Scientist: What surface does this 94-residue minibinder cover on its target, a YggT family protein from Atopobiaceae?

The target is: MANLSYVLYRLLDFYQILIIVEVALSWFRIGRDGVVADIQAVLRRLVEPYLGIFRRFVPPMGGLDFSPVVALLALQLVERIIL

The starting binder is: DKKKKKAKKKLKKLEKFYSKKFDKLAKKNPEVKDLVKVAKKDVKNLVKAIIAIVELADDVSDKPADQLLLILTVYFGSPFQLIKKIAEKAKKNQ

Folding the sequences together gives this model.
């Protein structure tokens, strides 16, 4: 069904956006209180189960965590299969 | 501060880079011109959202403005490759 494939594509794309936003919030020093901190906590709970898988297989290089890059590439491979 | 300004400058540079790539694709492949317009708007909107996050930060981390740029580069590659594939199919069907 074309509608099901499109819905799955949109969900995977939205999840990629969630990962990008969570990583950006995590890497910048954001105030510890307020609405932004609450949003970050929710995003972390949503994306951490997925990103945590890749942290087991993607060692840090030069003190940088490339797990989000690998995680995004994996999602894009799934999108390519569905579409 | 200077770190925020540098990060925003790099984000705008990435936006321009992908806008130019999309423009070249539309120039060579007029049949995807409308898809390119949508993709360029999506690039602008995501960069705008990330710049808003940079503005909210108390301080921009020394570490990974470059790593964030890499993540964005990986993400923007998906719609570019999809539109390119559509254009290639259209040429084969001529």
């Amino acid at each position: 069904m074309a509608n099901l494939s499109y819905v799955l594509y949109r969900l995977l794309d939205f999840y990629q956006i969630l990962i990008i936003v969570e990583v950006a919030l995590s890497w910048f020093r954001i105030g510890r209180d307020g609405v932004v901190a609450d949003i970050q906590a929710v995003l972390r709970r949503l994306v951490e189960p997925y990103l945590g898988i890749f942290r087991r297989f993607v060692p840090p290089m030069g003190g940088l965590d490339f797990s989000p890059v690998v995680a995004l590439l994996a999602l894009q491979l799934v999108e390519r299969i569905i579409l | 501060d200077k770190k925020k300004k540098k990060a925003k400058k790099k984000l705008k540079k990435l936006e321009k880079f992908y806008s130019k790539k999309f423009d070249k694709l539309a120039k060579k492949n007029p049949e995807v011109k409308d898809l390119v317009k949508v993709a360029k708007k999506d690039v602008k909107n995501l960069v705008k959202a990330i710049i808003a996050i940079v503005e909210l930060a108390d301080d921009v981390s020394d570490k990974p403005a470059d790593q964030l740029l890499l993540i964005l580069t990986v993400y923007f590659g998906s719609p570019f490759q999809l539109i390119k594939k559509i254009a290639e199919k259209a040429k084969k069907n001529q």

Colleague: A largely helical, hydrophobic face that includes the target's Ile20, Ala24, Trp27 and Phe28, bordered by polar residues such as Asp13 and Gln76. The binder's third helix makes most of the contacts, with help from its second. All structures and outcomes here are model predictions, not experimental results. Each candidate is built on, and compared with, the best design so far, the incumbent.

Scientist: Does the L68M candidate bind more or less avidly than the start?

Colleague: More avidly, by prediction, so it becomes the incumbent. In the binder's third helix, Leu68 rests against the target's Ala24, Trp27 and Phe28. Methionine keeps those and reaches Val23 too, probably because its longer, flexible chain follows the hydrophobic surface better.

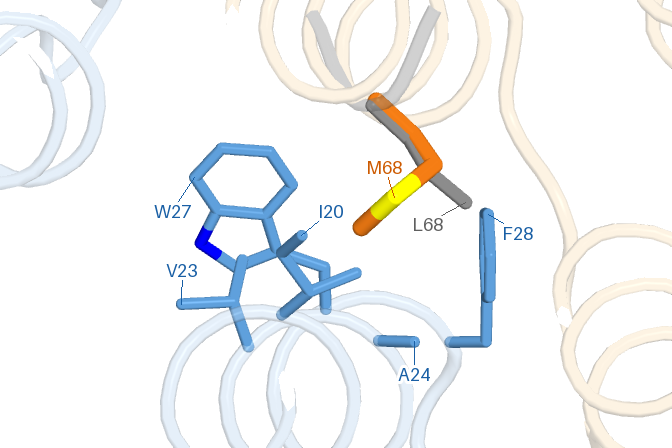
L68M, with the old side chain gray, the new one orange, and target residues Ile20, Val23, Ala24, Trp27 and Phe28 blue. The close-ups each come from a single predicted structure, whose polar contacts are dashed; a bond that most other predictions lack is treated as absent in the text.

Scientist: Does L56S bring about stronger binding?

Colleague: No, predicted binding roughly matches the incumbent, which stays. The binder's Leu56, in the second helix, only grazes the target's Ile30 and Val36, and serine still brushes Ile30. A backbone hydrogen bond between binder Asp58 and target Arg29 also disappears, apparently at little cost.

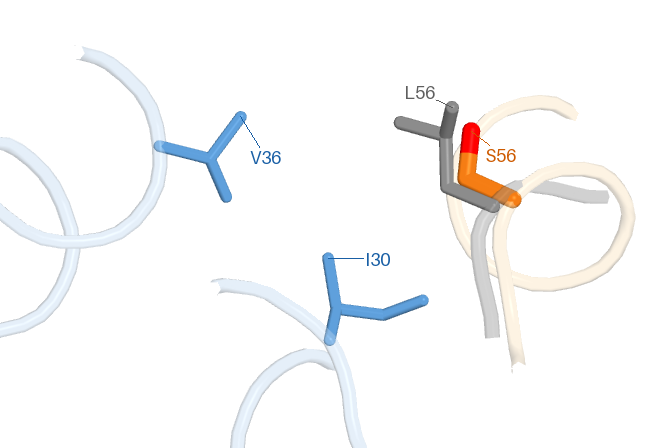
L56S beside the target's Ile30 and Val36.

Scientist: Can I order L70I without worrying about losing binding?

Colleague: No, binding is expected to drop sharply. The binder's Leu70, in the third helix, lies against the target's Phe66 and Val69. With isoleucine there is no reliable placement of the binder, so I can only infer that branching next to the backbone suits this helical site poorly.

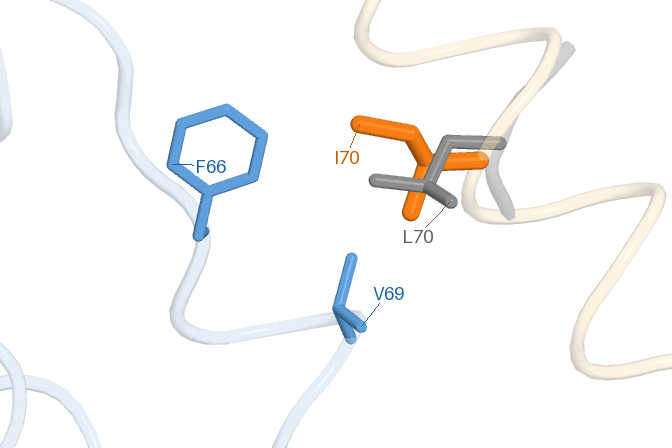
L70I with the target's Phe66 and Val69.

Scientist: Does Q67K reduce affinity for the target?

Colleague: No, it leaves computed affinity about as is, and glutamine stays. In the third helix, the binder's Gln67 touches the target's Trp27 and Leu64 and hydrogen-bonds to the backbone of Asp65. Lysine retains only Trp27. Among shifts elsewhere, binder Asp42 gains a salt bridge to target Arg10, and binder Leu82 meets target Leu83, which may offset the losses.

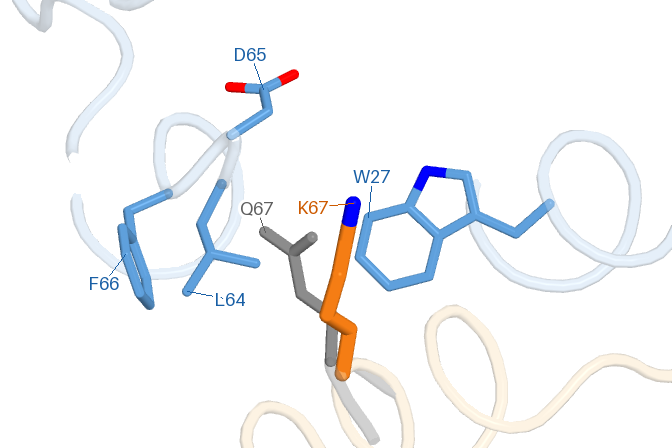
Q67K among the target's Trp27, Leu64, Asp65 and Phe66.

Scientist: What does Y75A do to affinity?

Colleague: It greatly reduces predicted affinity. The binder's Tyr75, in the third helix, hydrogen-bonds to the target's Asp13 and lies across Gln16, Ile17 and Ile20. The alanine candidate yields no trustworthy complex; presumably a methyl group is too short to replace either kind of interaction.

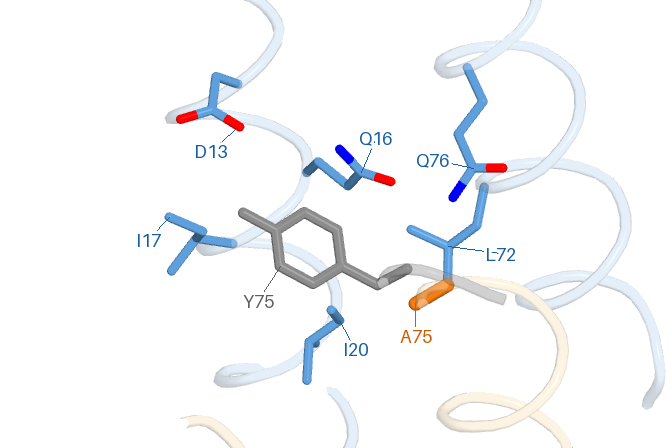
Y75A with target residues including Asp13, Gln16, Ile17 and Ile20.

Scientist: Is L72E deleterious to binding?

Colleague: Yes, severely so in the prediction. The binder's Leu72, also in the third helix, only skims the target's Ile20, yet glutamate leaves the binding arrangement uncertain. That light contact hardly explains so large a loss, though a charge may be costly in these nonpolar surroundings.

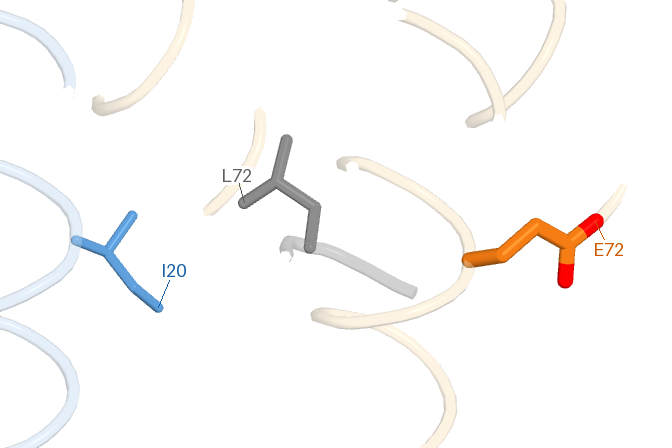
L72E, laid onto the earlier design's pose, near the target's Ile20.

Scientist: Does the I71W candidate bind more or less avidly than the incumbent?

Colleague: Far less avidly, as modelled. From the third helix, the binder's Ile71 nestles among the target's Ile20, Trp27, Pro68 and Leu72. The tryptophan version cannot be positioned with confidence, suggesting that its double ring is too bulky for that space.

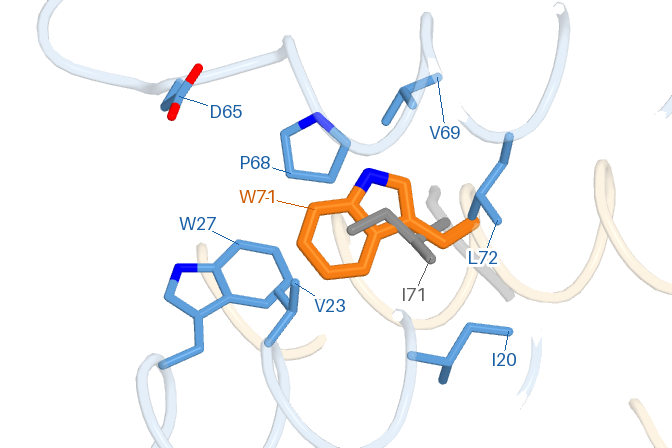
I71W amid target residues including Ile20, Trp27, Pro68 and Leu72.

Scientist: Does Y75K bring about stronger binding?

Colleague: Yes, stronger binding is predicted, and the edit is carried forward. Lysine replaces tyrosine's hydrogen bond to the target's Asp13 with a salt bridge, and still lies along Gln16 and Ile20, though it loses Ile17. Taken with the alanine result, this suggests the site needs length and a partner for Asp13 more than a ring. Elsewhere, binder Asp42 pairs with target Arg10 while nearing Asp13, and binder Asp58 loses its backbone bond to target Arg29.

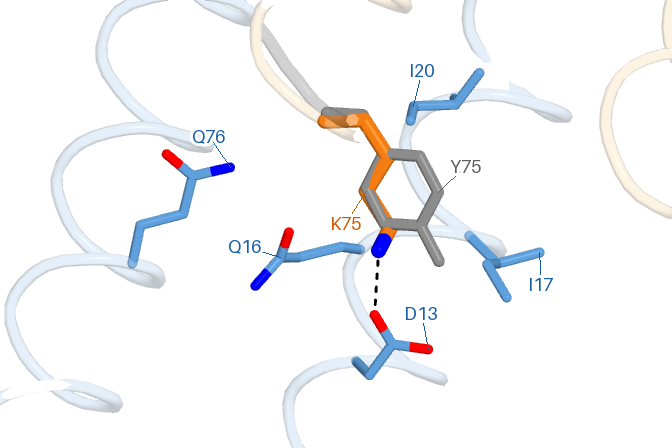
Y75K with the target's Asp13, Gln16, Ile17, Ile20 and Gln76.

Scientist: Can I order P64V without risking binding?

Colleague: Yes, binding is expected to improve, making this the incumbent. Early in the third helix, the binder's Pro64 touches the target's Phe28, whereas valine covers both Trp27 and Phe28. Binder Met68 also gains contact with target Phe28, and binder Leu56 with target Ile30, while binder Lys85 moves away from the like-charged target Arg80. Fuller coverage of the aromatic pair plausibly helps.

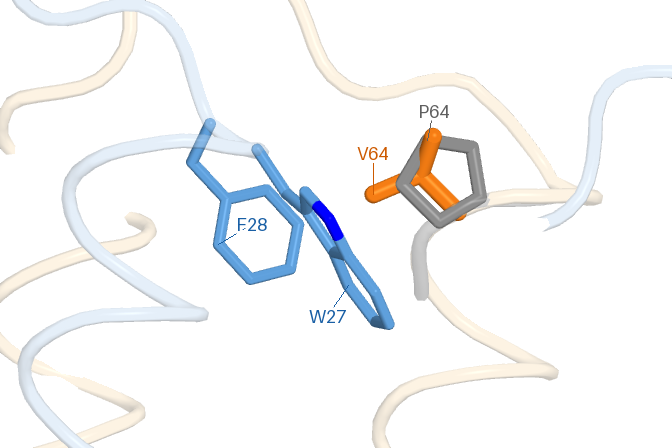
P64V beside the target's Trp27 and Phe28.

Scientist: Does S78N/K85R reduce affinity?

Colleague: No, it raises predicted affinity, and both third-helix edits are kept. The binder's Asn78 does what serine does, touching the target's Gln76 and hydrogen-bonding to Glu79. Binder Lys85 scarcely reaches the target's Arg80 and Leu83, but arginine hydrogen-bonds to both backbones and leans on Arg80 despite their shared charge. Those bonds could explain the gain, but the edits arrive together, so neither can take the credit.

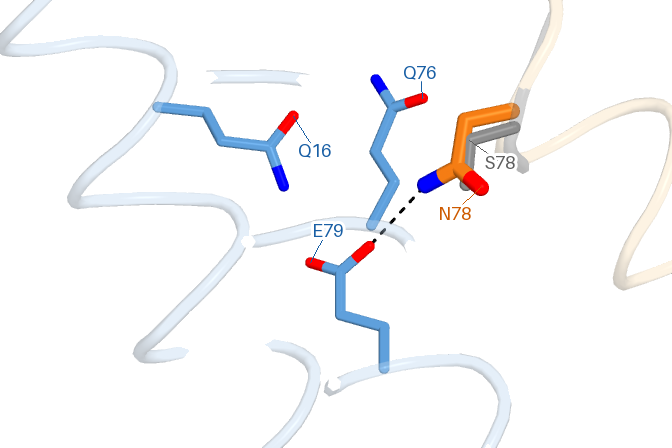
S78N with the target's Gln16, Gln76 and Glu79.

Scientist: Is binding more or less avid with N78T?

Colleague: Less avid, by prediction, so asparagine stays. Threonine remains against the target's Gln76 and adds a hydrogen bond to it, but gives up the one to Glu79. That seems a poor trade, and threonine's branching may also be awkward in a helix.

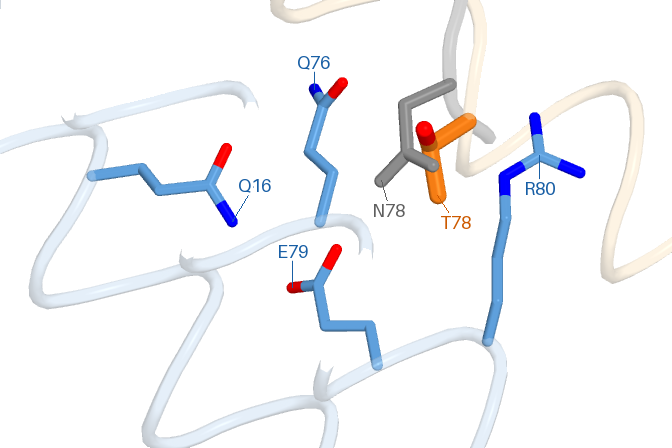
N78T with the target's Gln16, Gln76, Glu79 and Arg80.

Scientist: Does A57Q strengthen binding?

Colleague: No, modelled binding weakens greatly. The binder's Ala57 sits in the loop between the second and third helices, against the target's Phe28. Glutamine gives no dependable bound structure. A larger, polar side chain probably cannot be accommodated so close to that ring.

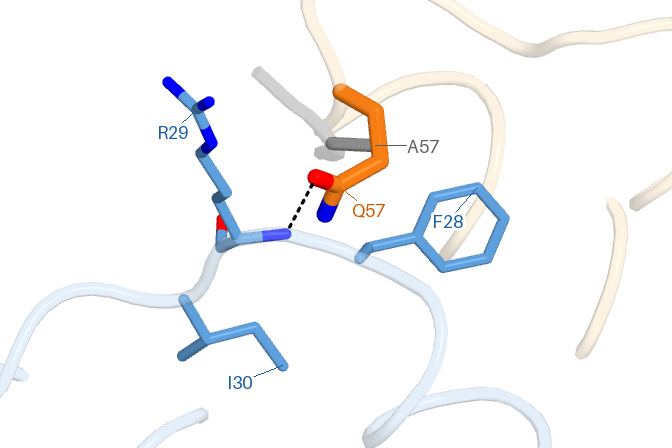
A57Q near the target's Phe28, Arg29 and Ile30.

Scientist: Can I order L70F and count on keeping binding?

Colleague: Binding is expected to hold about steady, so the incumbent keeps leucine. The binder's Leu70 now touches the target's Phe66; phenylalanine meets Val69 instead, and binder Leu46 picks up target Ile17. Like leucine, phenylalanine is unbranched at its first side-chain carbon, which fits the idea that isoleucine's trouble is shape.

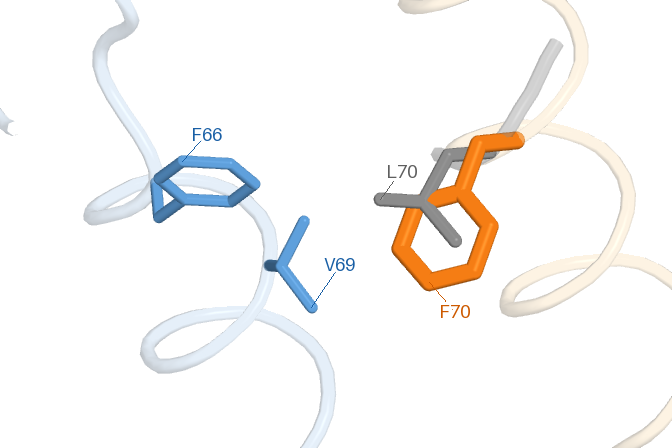
L70F with the target's Phe66 and Val69.

Scientist: Does D42N reduce affinity for the target?

Colleague: Yes, it reduces computed affinity. In the second helix, the binder's Asp42 forms a salt bridge with the target's Arg10 while sitting near the negative Asp13. Neutral asparagine loses the bridge and merely brushes Asp13. Since the two side chains are similar in size, the attraction appears to outweigh the repulsion.

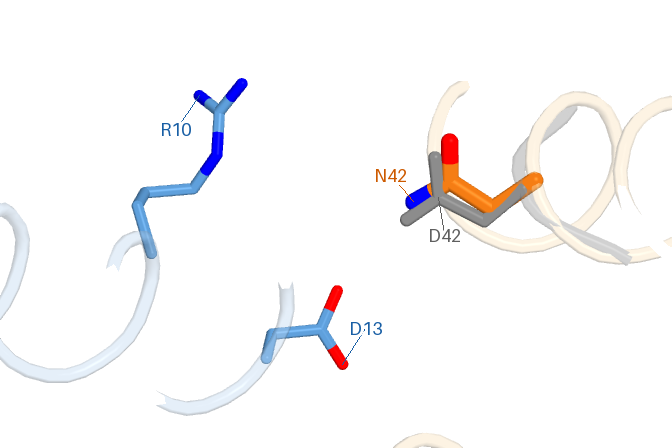
D42N beside the target's Arg10 and Asp13.

Scientist: What does V60T do to affinity?

Colleague: It leaves predicted affinity essentially alone, and valine stays. At this binder loop position, both side chains rest on the target's Phe28, probably because they have nearly the same shape. The backbone bond between binder Asp58 and target Arg29 returns, without evident benefit.

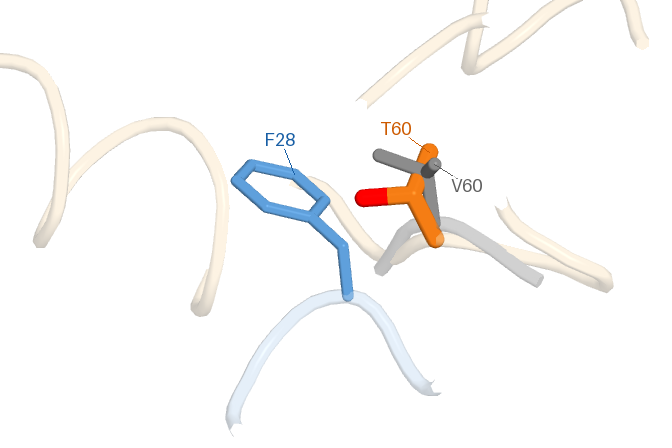
V60T next to the target's Phe28.

Scientist: Is N78R deleterious to binding?

Colleague: Yes, it is predicted to be deleterious. Arginine keeps the contact with the target's Gln76 and swaps asparagine's hydrogen bond to Glu79 for a salt bridge, but also presses against the target's Arg80. That neighboring positive charge, or the cost of ordering a long side chain, may outweigh the bridge.

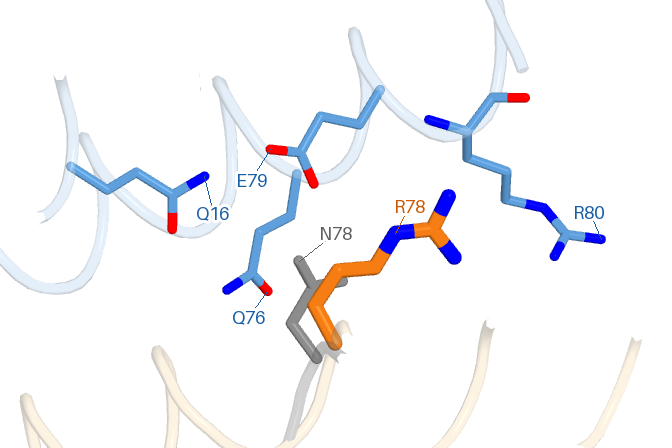
N78R among the target's Gln16, Gln76, Glu79 and Arg80.

Scientist: Does the L72I candidate bind more or less avidly?

Colleague: Less avidly in the prediction, so leucine stays. The binder's Leu72 has a faint contact with the target's Ile20, while isoleucine makes no consistent one, although binder Leu46 and Lys75 both gain target Ile17. The contacts explain little. With glutamate also faring badly, leucine may be supporting the binder's own structure.

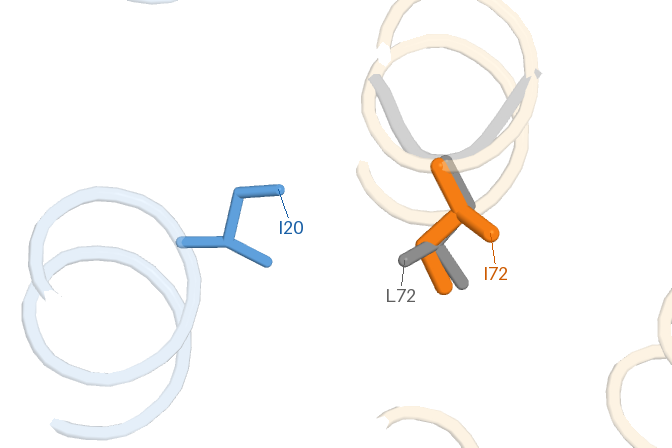
L72I near the target's Ile20.

Scientist: Which design comes out best overall?

Colleague: The one carrying P64V/L68M/Y75K/S78N/K85R, predicted to bind far better than the start, with a confidently modelled interface.

Its sequence is: DKKKKKAKKKLKKLEKFYSKKFDKLAKKNPEVKDLVKVAKKDVKNLVKAIIAIVELADDVSDKVADQMLLILTVKFGNPFQLIKRIAEKAKKNQ

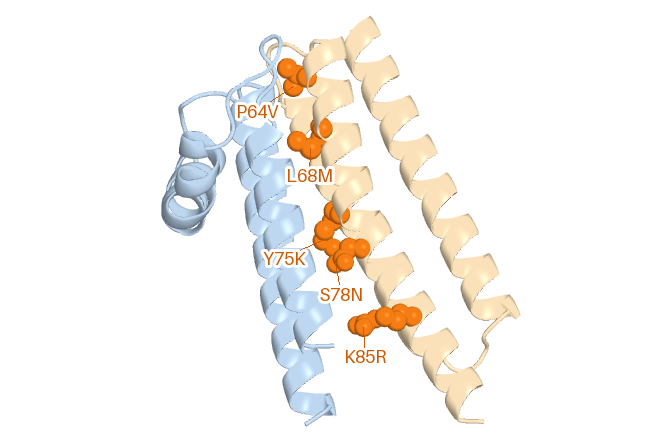
The whole final complex, with the target pale blue, the binder pale orange, and side chains that differ from the start as orange spheres.

Scientist: So what does this target want from a binder?

Colleague: The predictions favor closely fitted hydrophobic side chains over the target's Ile20, Ala24, Trp27 and Phe28. The binder supplies Val64, flexible Met68 and Ile71, with small Ala57 in the loop and leucine or phenylalanine nearby at 70. Its Leu72 is worth keeping despite little target contact.

Around that core, they favor the binder's long, positive Lys75 facing target Asp13, and its negative Asp42 facing target Arg10. The binder's hydrogen-bonding Asn78 and Arg85 are favored as a pair near the target's C-terminal end. Binder positions 56, 60 and 67 tolerate the edits tried.

In the binder, the predictions argue against extra bulk at 57 or 71, isoleucine at 70 or 72, negative charge at 72, trimming 75 to alanine, neutralizing 42, and threonine or arginine at 78, even though arginine makes a salt bridge there.